Target, a HalOD1 output domain-containing protein from an unclassified Halomarina: MPSTDDPPDPLPAVYTASYDPGETPPSVALVLAVAEVEGVDPLELNDSLYASVDPECLDGLLRPRFDGTLRLDGHVSFRCCGYHVTVAGDGSITVSSAGCGCPE

Starting binder, an antibody Fv: VH: EVQLLESGGGLVQPGGSLRLSCAASGFSISSYPMSWVRQAPGKGLEWVSTIRGRRGYTYDAESVKGRFTISRDNSKNTLYLQMNSLRAEDTAVYYCAKNENIISRGTLHQGLDPWGQGTLVTVSS VL: QSALTQPRSVSGSPGQSVTISCTGTRSDVLDDKAVSWYQQHPGKAPKVIIYDDSKRASGVPDRFSGSKSGNTASLTISGLQAEDEADYYCSASVGGRFLFGGGTKVTVL

Computed backbone of the complex, before any changes:
């Protein structure tokens, strides 16, 4: 019966963080979230992350509108550094193992 | 509904060992840092240990380093604290807590929400 | 020995305001850290009421307010009510490490 006994993963490393898009640029929030998952200093990741996504473009797409309202439906997903990353205009970020969700 | 339920507390002699469990429901423990915090009877809160990151990096308070080991079993959605070489000063209620990752002012911080109801460990001869 | 110092107790009458301080024992204790405040009623688990220095947790009345300036964080309870009688702990965190203050008992007279 229990196919529910299968490991629920391939997604054991789906990490989440929140940020305030009116306070922190999505590009900065991205670096901080990925660094948390990696356990490294954010300064060690800037160049490799920004090779995968242009920070100016990311910020322009997801920053609040001029009237301060959040872009609740906006999100950008991409692969970087072995992760699948989603950054949303509603202030959420998710980081998961890229494409496979393989347990370590 | 997010819930945390600790178990495994009890009476143990100095030098003994116990393993505490924290069963999580309503979320996956693989998606958040998790912490243990303790409170000696009539005393304040003391952080004990945290597990974070994809690889499960661990951080321990100096008072327990080398004696306590935090771990998790993602398939059982359960956090553990293995406590060895117990001392009378380890007597406390032990809480598990879920860490929230919050990004503000260019840094990532963590708060503890929610907490379990705690399990009592008594180290006495 | 906590790196964060809180008064042992504060008291006030219903409707008054009380303020609890949380000061680092060194001038750099709160540098680059976010302060949270936890409320604990007797026999209960702690519950977060303020996080990120000044943000109220969901469901927390706006009579609770937090602030941080330099090496001191403060929790103010305005319009004090009987149910506010509890122990209050400040906490500072960076990464996965946490500091807790010694706790302050709030008594409602």
């Amino acid at each position: 019966m229990p196919s529910t006994d299968d490991p629920p993963d391939p997604l054991p490393a789906v990490y989440t963080a929140s940020y305030d898009p009116g306070e922190t640029p999505p590009s900065v929030a991205l670096v901080l979230a990925v660094a948390e998952v990696e356990g490294v200093d954010p300064l060690e990741l800037n160049d490799s992350l920004y090779a995968s996504v242009d920070p100016e473009c990311l910020d322009g797409l997801l920053r609040p509108r001029f009237d301060g309202t959040l872009r609740l439906d906006g999100h950008v997903s991409f692969r970087c550094c072995g992760y699948h990353v989603t950054v949303a205009g509603d202030g959420s970020i998710t980081v998961s193992s890229a494409g496979c969700g393989c347990p370590e | 509904e997010v819930q945390l339920l600790e178990s495994g507390g009890g009476l143990v002699q100095p030098g003994g060992s116990l393993r505490l469990s924290c069963a999580a429901s309503g979320f996956s423990i693989s998606s958040y840092p998790m912490s243990w915090v303790r409170q000696a009877p009539g005393k304040g809160l003391e952080w004990v240990s945290t597990i974070r990151g994809r690889r499960g990096y661990t951080y321990d308070a100096e008072s327990v380093k080398g004696r306590f080991t935090i771990s998790r079993d993602n398939s059982k959605n359960t956090l553990y604290l293995q406590m060895n070489s117990l001392r009378a000063e380890d007597t406390a209620v032990y809480y598990c807590a879920k860490n929230e990752n919050i990004i503000s002012r260019g840094t990532l911080h963590q708060g503890l929400d929610p907490w379990g109801q705690g399990t009592l460990v008594t180290v006495s001869s | 020995q906590s790196a964060l110092t809180q008064p042992r107790s504060v008291s006030g009458s219903p409707g008054q305001s009380v303020t609890i301080s949380c000061t680092g024992t060194r001038s750099d204790v709160l540098d680059d850290k976010a302060v949270s405040w936890y409320q604990q009623h007797p026999g209960k688990a702690p519950k977060v009421i303020i996080y990120d220095d000044s943000k109220r947790a969901s469901g927390v009345p706006d009579r609770f307010s937090g602030s941080k300036s330099g090496n001191t964080a403060s929790l103010t309870i305005s319009g004090l009510q009987a149910e506010d009688e509890a122990d209050y702990y400040c906490s500072a965190s960076v990464g996965g490490r946490f500091l807790f203050g010694g706790g302050t008992k709030v008594t409602v007279l």

The site spans a target strand from Val14 to Asp20, a helix carrying Ala29, Leu32, Ala33, Glu36, Val37 and Glu38, the neighboring loops and nearby Tyr83. Binder residues are marked HC (heavy chain) or LC (light chain) and numbered sequentially along each chain, not by an antibody scheme. Unmarked residues belong to the target. At the start, HC CDR-H1 meets the strand, CDR-H2 meets the end of the helix, and CDR-H3 reaches both.

All the structures and binding effects here are computed, not measured. Each trial modifies the running best, initially the starting binder, and is compared with it.

The HC Q110F variant, altered in CDR-H3, is predicted to engage the target about as strongly as the running best. The glutamine hydrogen-bonds to Glu36, while the phenylalanine only grazes it. HC Ser104 gains a hydrogen bond to Glu23, and HC Tyr57 and HC Asn101 lose ones to Glu38 and Ser18. The glutamine's bond looks dispensable, but the substitution is not kept.

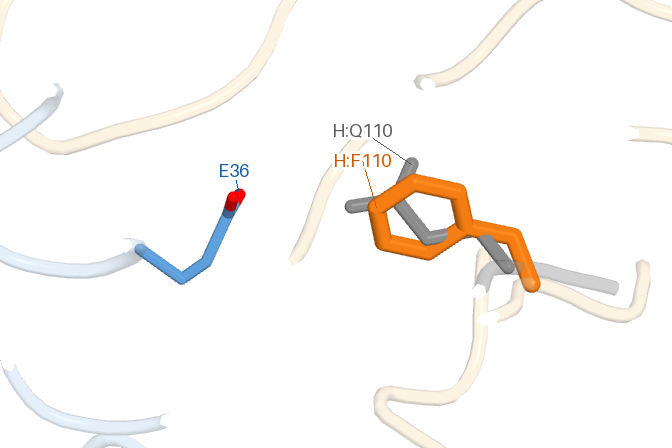
HC Q110F beside Glu36, with the old side chain in gray, the new one in orange and target residues in blue. These views use one predicted model apiece and draw its polar contacts as dashes; the text goes by what most predictions agree on, which may be fewer bonds.

Predicted binding after HC R55P is weaker. This CDR-H2 arginine has no steady target contact, and the proline variant cannot be placed reliably, so contacts offer no explanation. Proline restricts the backbone and lacks an amide hydrogen, which may disturb the loop. The arginine stays.

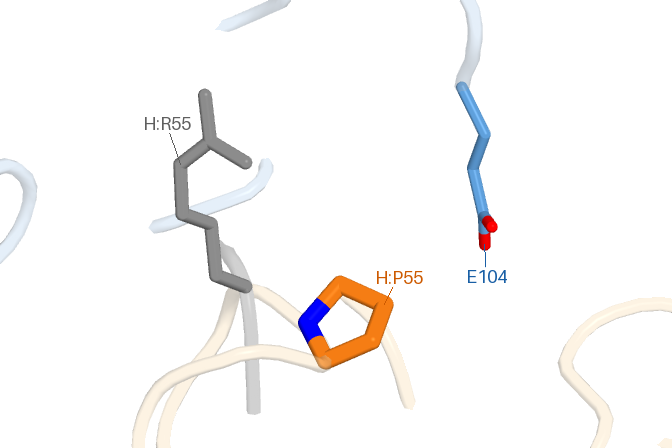
HC R55P, shown with the target's Glu104.

So here's the deal with HC N101S plus HC I102F: the variant is predicted to bind better. HC Asn101 hydrogen-bonds to the Thr16 backbone and packs against Ala17. The smaller serine instead hydrogen-bonds to Tyr15 and rests against it, keeping the backbone pairing with Ser18. HC Ser31 and HC Tyr32 also settle onto Tyr15, while either residue at HC 102 only brushes Ser18. A closer fit around Tyr15 may explain the gain, though neither substitution is tested alone. Both enter the running best.

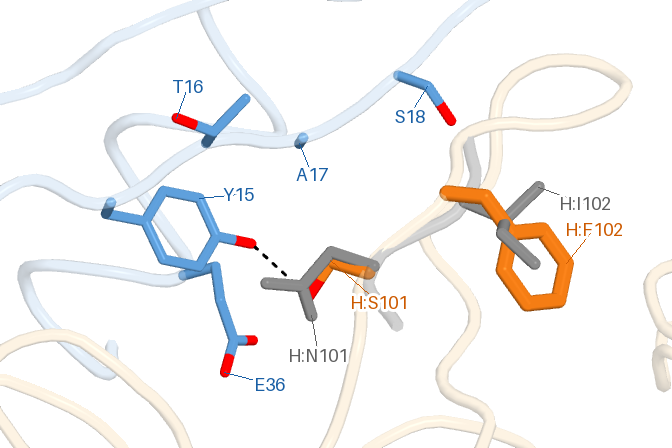
HC N101S and HC I102F with Tyr15, Thr16, Ala17, Ser18 and Glu36.

The HC S31T variant is expected to bind about as well. Threonine preserves this CDR-H1 serine's hydrogen bond to the Val14 backbone and its contact with Ala13, but no longer packs against Val14 or Tyr15. The extra methyl group brings no evident benefit, and serine remains.

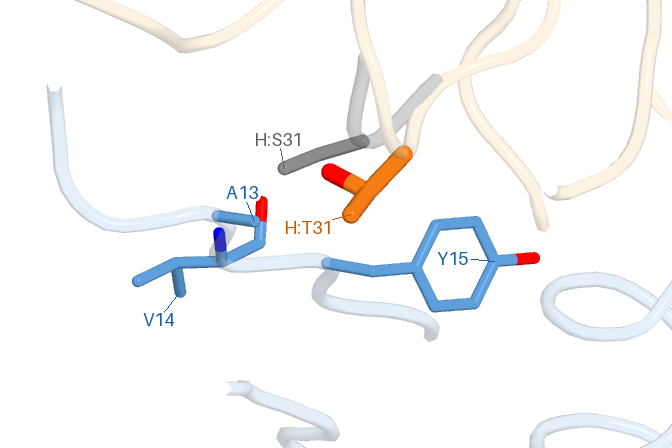
HC S31T next to Ala13, Val14 and Tyr15.

Note: combining HC S31A, HC R54H and HC F102I is expected to weaken the complex. The alanine gives up contacts with Val14 and Tyr15 and pairs its backbone with Thr16. The histidine contacts Val14 and Tyr83 but loses the arginine's backbone bond to Val37, and the restored isoleucine still just skims Ser18. HC Tyr32 also leaves Tyr15. A shifted grip on strand and helix may be the cost, and all three are dropped.

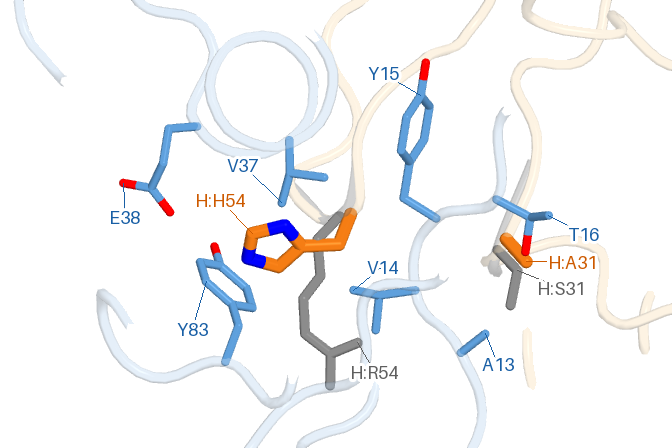
HC R54H and HC S31A with Ala13 through Thr16, Val37, Glu38 and Tyr83, the old binder overlaid on the new pose.

The HC G53D variant engages the target less strongly than the running best in the prediction. The CDR-H2 glycine lies close to Glu36 through Gly39, and aspartate makes no firm contact there. HC Arg54 loses its backbone bond to Val37, and HC Ser31 slips off Tyr15. Added bulk and negative charge near two glutamates are plausible causes. Glycine is retained.

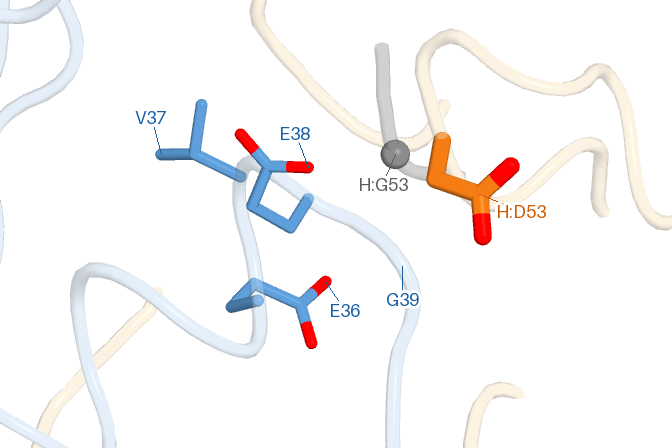
HC G53D alongside Glu36, Val37, Glu38 and Gly39.

Computed binding after HC F102L, HC S104H and HC G106V is far weaker. The original CDR-H3 residues only lightly touch the target, at Ser18, Glu23, Thr24, Val28 and Leu32. The variant yields no dependable pose, so its contacts cannot be read. Larger side chains at HC 104 and HC 106 might reshape the loop, but the cause is unresolved. None is carried forward.

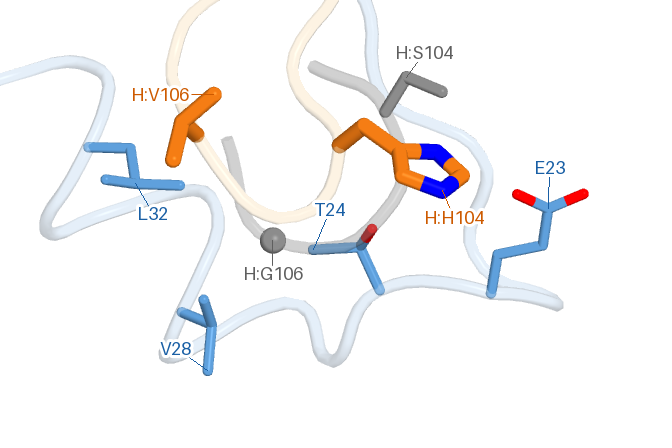
HC S104H and HC G106V with Glu23, Thr24, Val28 and Leu32.

With HC S31L, the deal is that the variant is predicted to bind better. Leucine gives up the serine's hydrogen bond to Val14, but keeps the packing against Ala13, Val14 and Tyr15 and extends it to Val37. HC Pro33 now leans on Tyr15, and HC Arg54 on Val37. This greasy patch between strand and helix seems to reward a hydrophobic side chain with more reach than threonine. Leucine joins the running best.

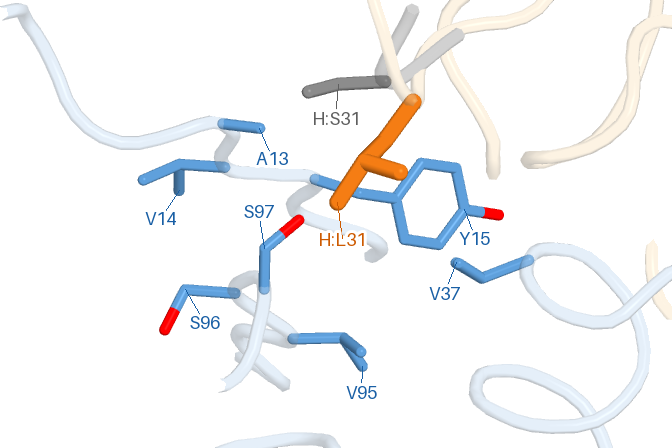
HC S31L with Ala13, Val14, Tyr15, Val37 and Val95 through Ser97.

The variant with HC R54K, HC Y57Q and HC R105S is modelled as binding about as well. Lysine keeps the Val37 backbone bond, the Glu38 salt bridge and the packing on Tyr83, though not the Tyr83 hydrogen bond or the Val37 packing. Glutamine hydrogen-bonds to Gly39, where tyrosine packed, and serine preserves the backbone bond to Glu23. HC Arg55 loses a bond to Glu38. Much of the chemistry survives, which may explain the tie. The running best stands.

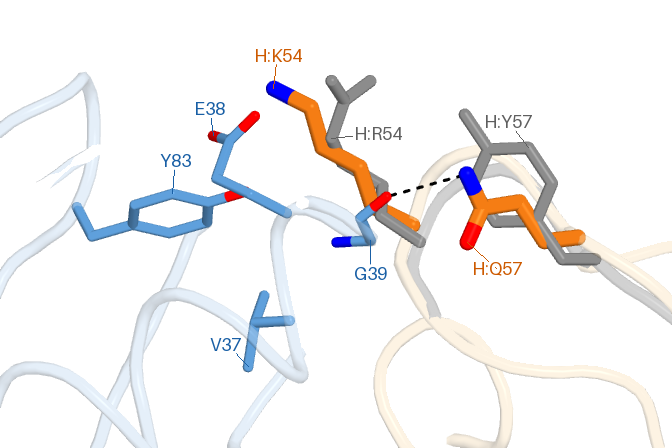
HC R54K and HC Y57Q near Val37, Glu38, Gly39 and Tyr83.

Note: HC S101R with HC I103M and HC R105K is expected to weaken the complex greatly. In the running best, HC Ser101 fits against Tyr15 and Ala17, HC Ile103 nestles among Tyr19, Thr24, Ala29 and Leu32, and both pair with the Ser18 backbone. HC Arg105 bonds to Glu23 through its backbone. No trustworthy pose emerges for the variant. Forcing arginine into the serine's small space is one suspect, but all three changes are discarded together.

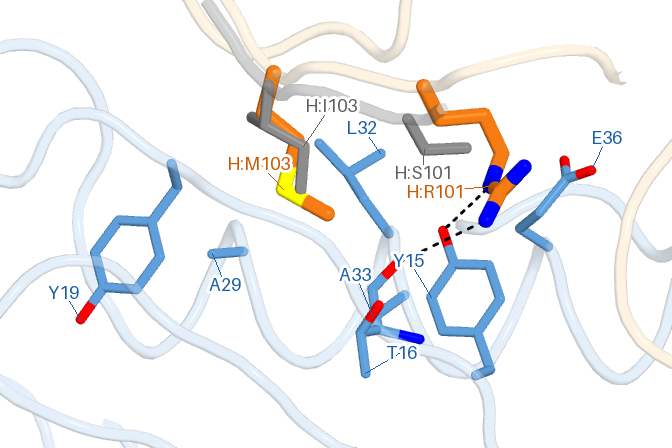
HC I103M and HC S101R with Tyr15, Thr16, Tyr19, Ala29, Leu32, Ala33 and Glu36.

The HC E100Q variant is predicted to hold the target about as strongly as the running best. The CDR-H3 glutamate has no lasting contact, and the neutral glutamine just reaches Thr16. This charge appears to matter little, and the substitution is set aside.

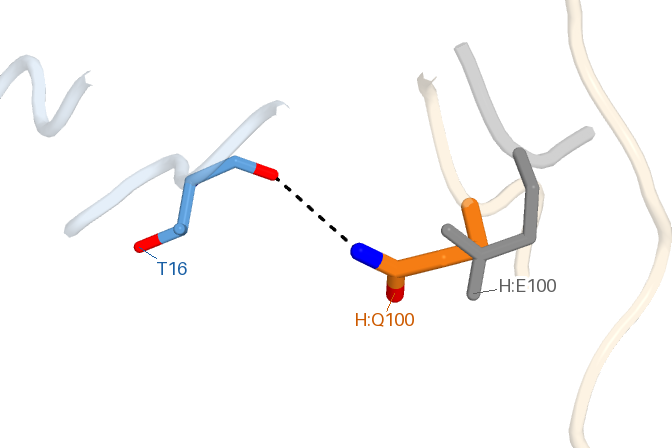
HC E100Q near Thr16.

Modelled binding after HC E100Q plus LC D53N is about the same. This time the glutamine hydrogen-bonds to the Thr16 backbone, while LC 53, in CDR-L2, makes no steady contact as either residue. Packing is lost between HC Pro33 and Tyr15, HC Arg54 and Val37, and HC Ser101 and Ala17, perhaps offsetting the new bond. Neither substitution is adopted.

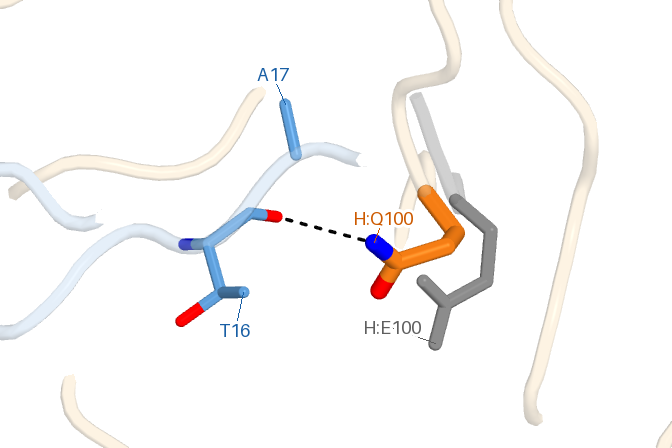
HC E100Q with Thr16 and Ala17.

Here's the deal with HC R54L, HC R105N and HC G106L together: the variant is predicted to bind worse. Leucine at HC 54 keeps the Val37 backbone bond and the Tyr83 packing, but cannot form the Glu38 salt bridge or the Tyr83 hydrogen bond. Asparagine loses the backbone bond to Glu23, and leucine at HC 106 only skirts Thr24, Pro25, Val28 and Leu32. Losing polar contacts without gaining firm packing probably hurts. The set is dropped.

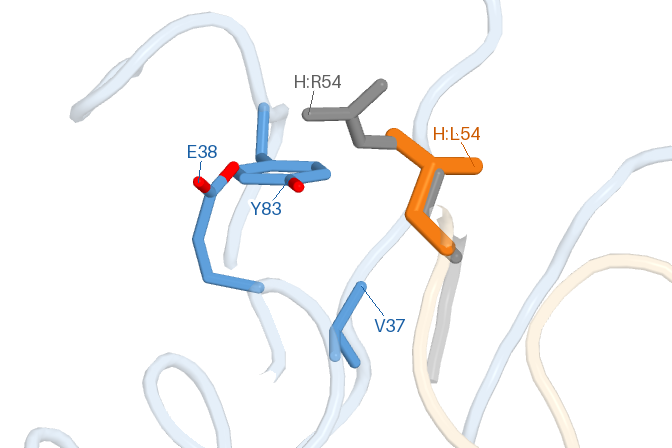
HC R54L with Val37, Glu38 and Tyr83.

The variant carrying HC Y57R, HC N99L and HC Q110F is expected to bind better. Arginine touches Gly39 more lightly than tyrosine did, and HC 99 has no steady target contact before or after. Phenylalanine replaces the hydrogen bond to Glu36 with packing against it. These contacts do not clearly explain the gain, and HC Q110F alone made little difference in the starting binder. Extra positive charge near an acidic surface or a better-supported CDR-H3 might contribute. All three enter the running best.

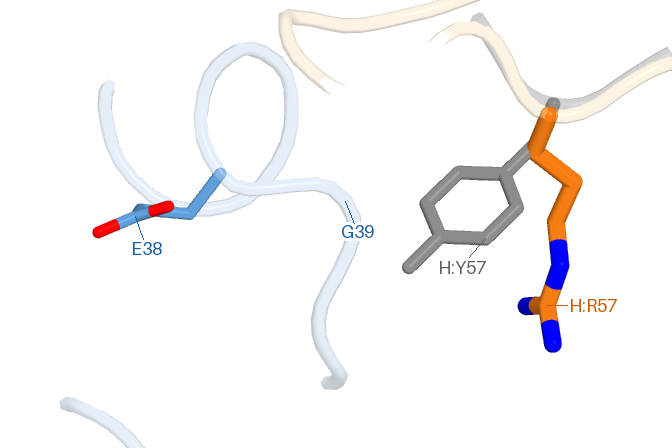
HC Y57R beside Glu38 and Gly39.

Note: HC R52L with HC S104A is expected to weaken the complex sharply. The CDR-H2 arginine forms a salt bridge with Glu36, which leucine scarcely reaches. HC 104 stays at the fringe near Glu23 either way. HC Arg54 loses its packing on Val37, and HC Tyr32 gains a bond to Thr16. The lost salt bridge is the likeliest cause, although it is not tested separately. Neither change is kept.

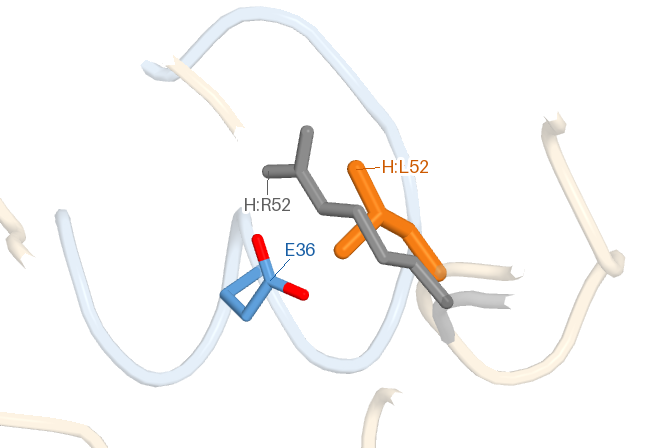
HC R52L next to Glu36.

The variant with HC T107M and HC L108V is computed to engage the target about as strongly as the running best. Methionine, like threonine, only brushes Leu32, and the valine packs against Leu32 where leucine covered Glu36. HC Ile103 exchanges Thr24 for Ala33, and HC Arg105 loses its bond to Glu23. The packing seems rearranged more than improved, and the running best is unchanged.

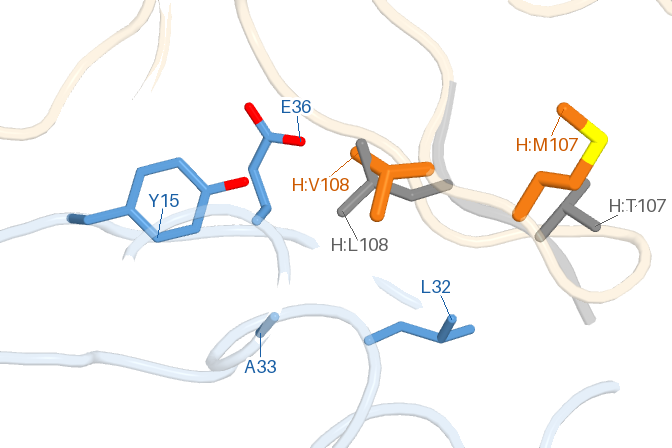
HC L108V and HC T107M with Tyr15, Leu32, Ala33 and Glu36.

The best design overall carries HC S31L, Y57R, N99L, N101S, I102F and Q110F. It is predicted to bind far better than the starting binder, with a confidently modelled interface.

Final binder: VH: EVQLLESGGGLVQPGGSLRLSCAASGFSISLYPMSWVRQAPGKGLEWVSTIRGRRGRTYDAESVKGRFTISRDNSKNTLYLQMNSLRAEDTAVYYCAKLESFISRGTLHFGLDPWGQGTLVTVSS VL: QSALTQPRSVSGSPGQSVTISCTGTRSDVLDDKAVSWYQQHPGKAPKVIIYDDSKRASGVPDRFSGSKSGNTASLTISGLQAEDEADYYCSASVGGRFLFGGGTKVTVL

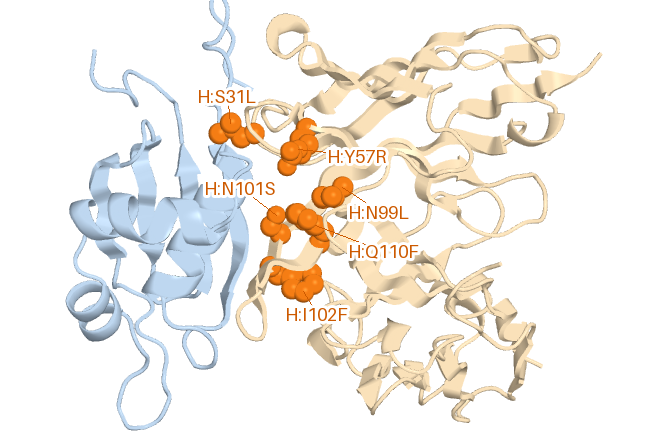
The final complex, with the target in pale blue, the binder in pale orange and side chains that differ from the start as orange spheres.

Along the target's strand, the predictions favor close packing around Tyr15. The clearest case is leucine at HC 31, spanning Ala13 through Tyr15 and Val37, with HC Tyr32 and HC Pro33 alongside. The best design also has a small polar serine at HC 101 and a hydrophobic isoleucine at HC 103. Both pair with the Ser18 backbone, and the isoleucine sits among Tyr19, Thr24, Ala29 and Leu32.

At the acidic end of the helix, the predictions favor positive charge: HC Arg52 for Glu36, and HC Arg54 and HC Arg55 for Glu38, with lysine apparently tolerated at HC 54. HC Leu108 and HC Phe110 lie against Glu36, though both positions look adaptable.

The substitutions to avoid are aspartate at HC 53 and proline at HC 55, each predicted to weaken binding on its own. Removing the charge at HC 52 or HC 54, placing a large residue at HC 101, and enlarging HC 104 or HC 106 also look risky, though that evidence comes only from combined substitutions.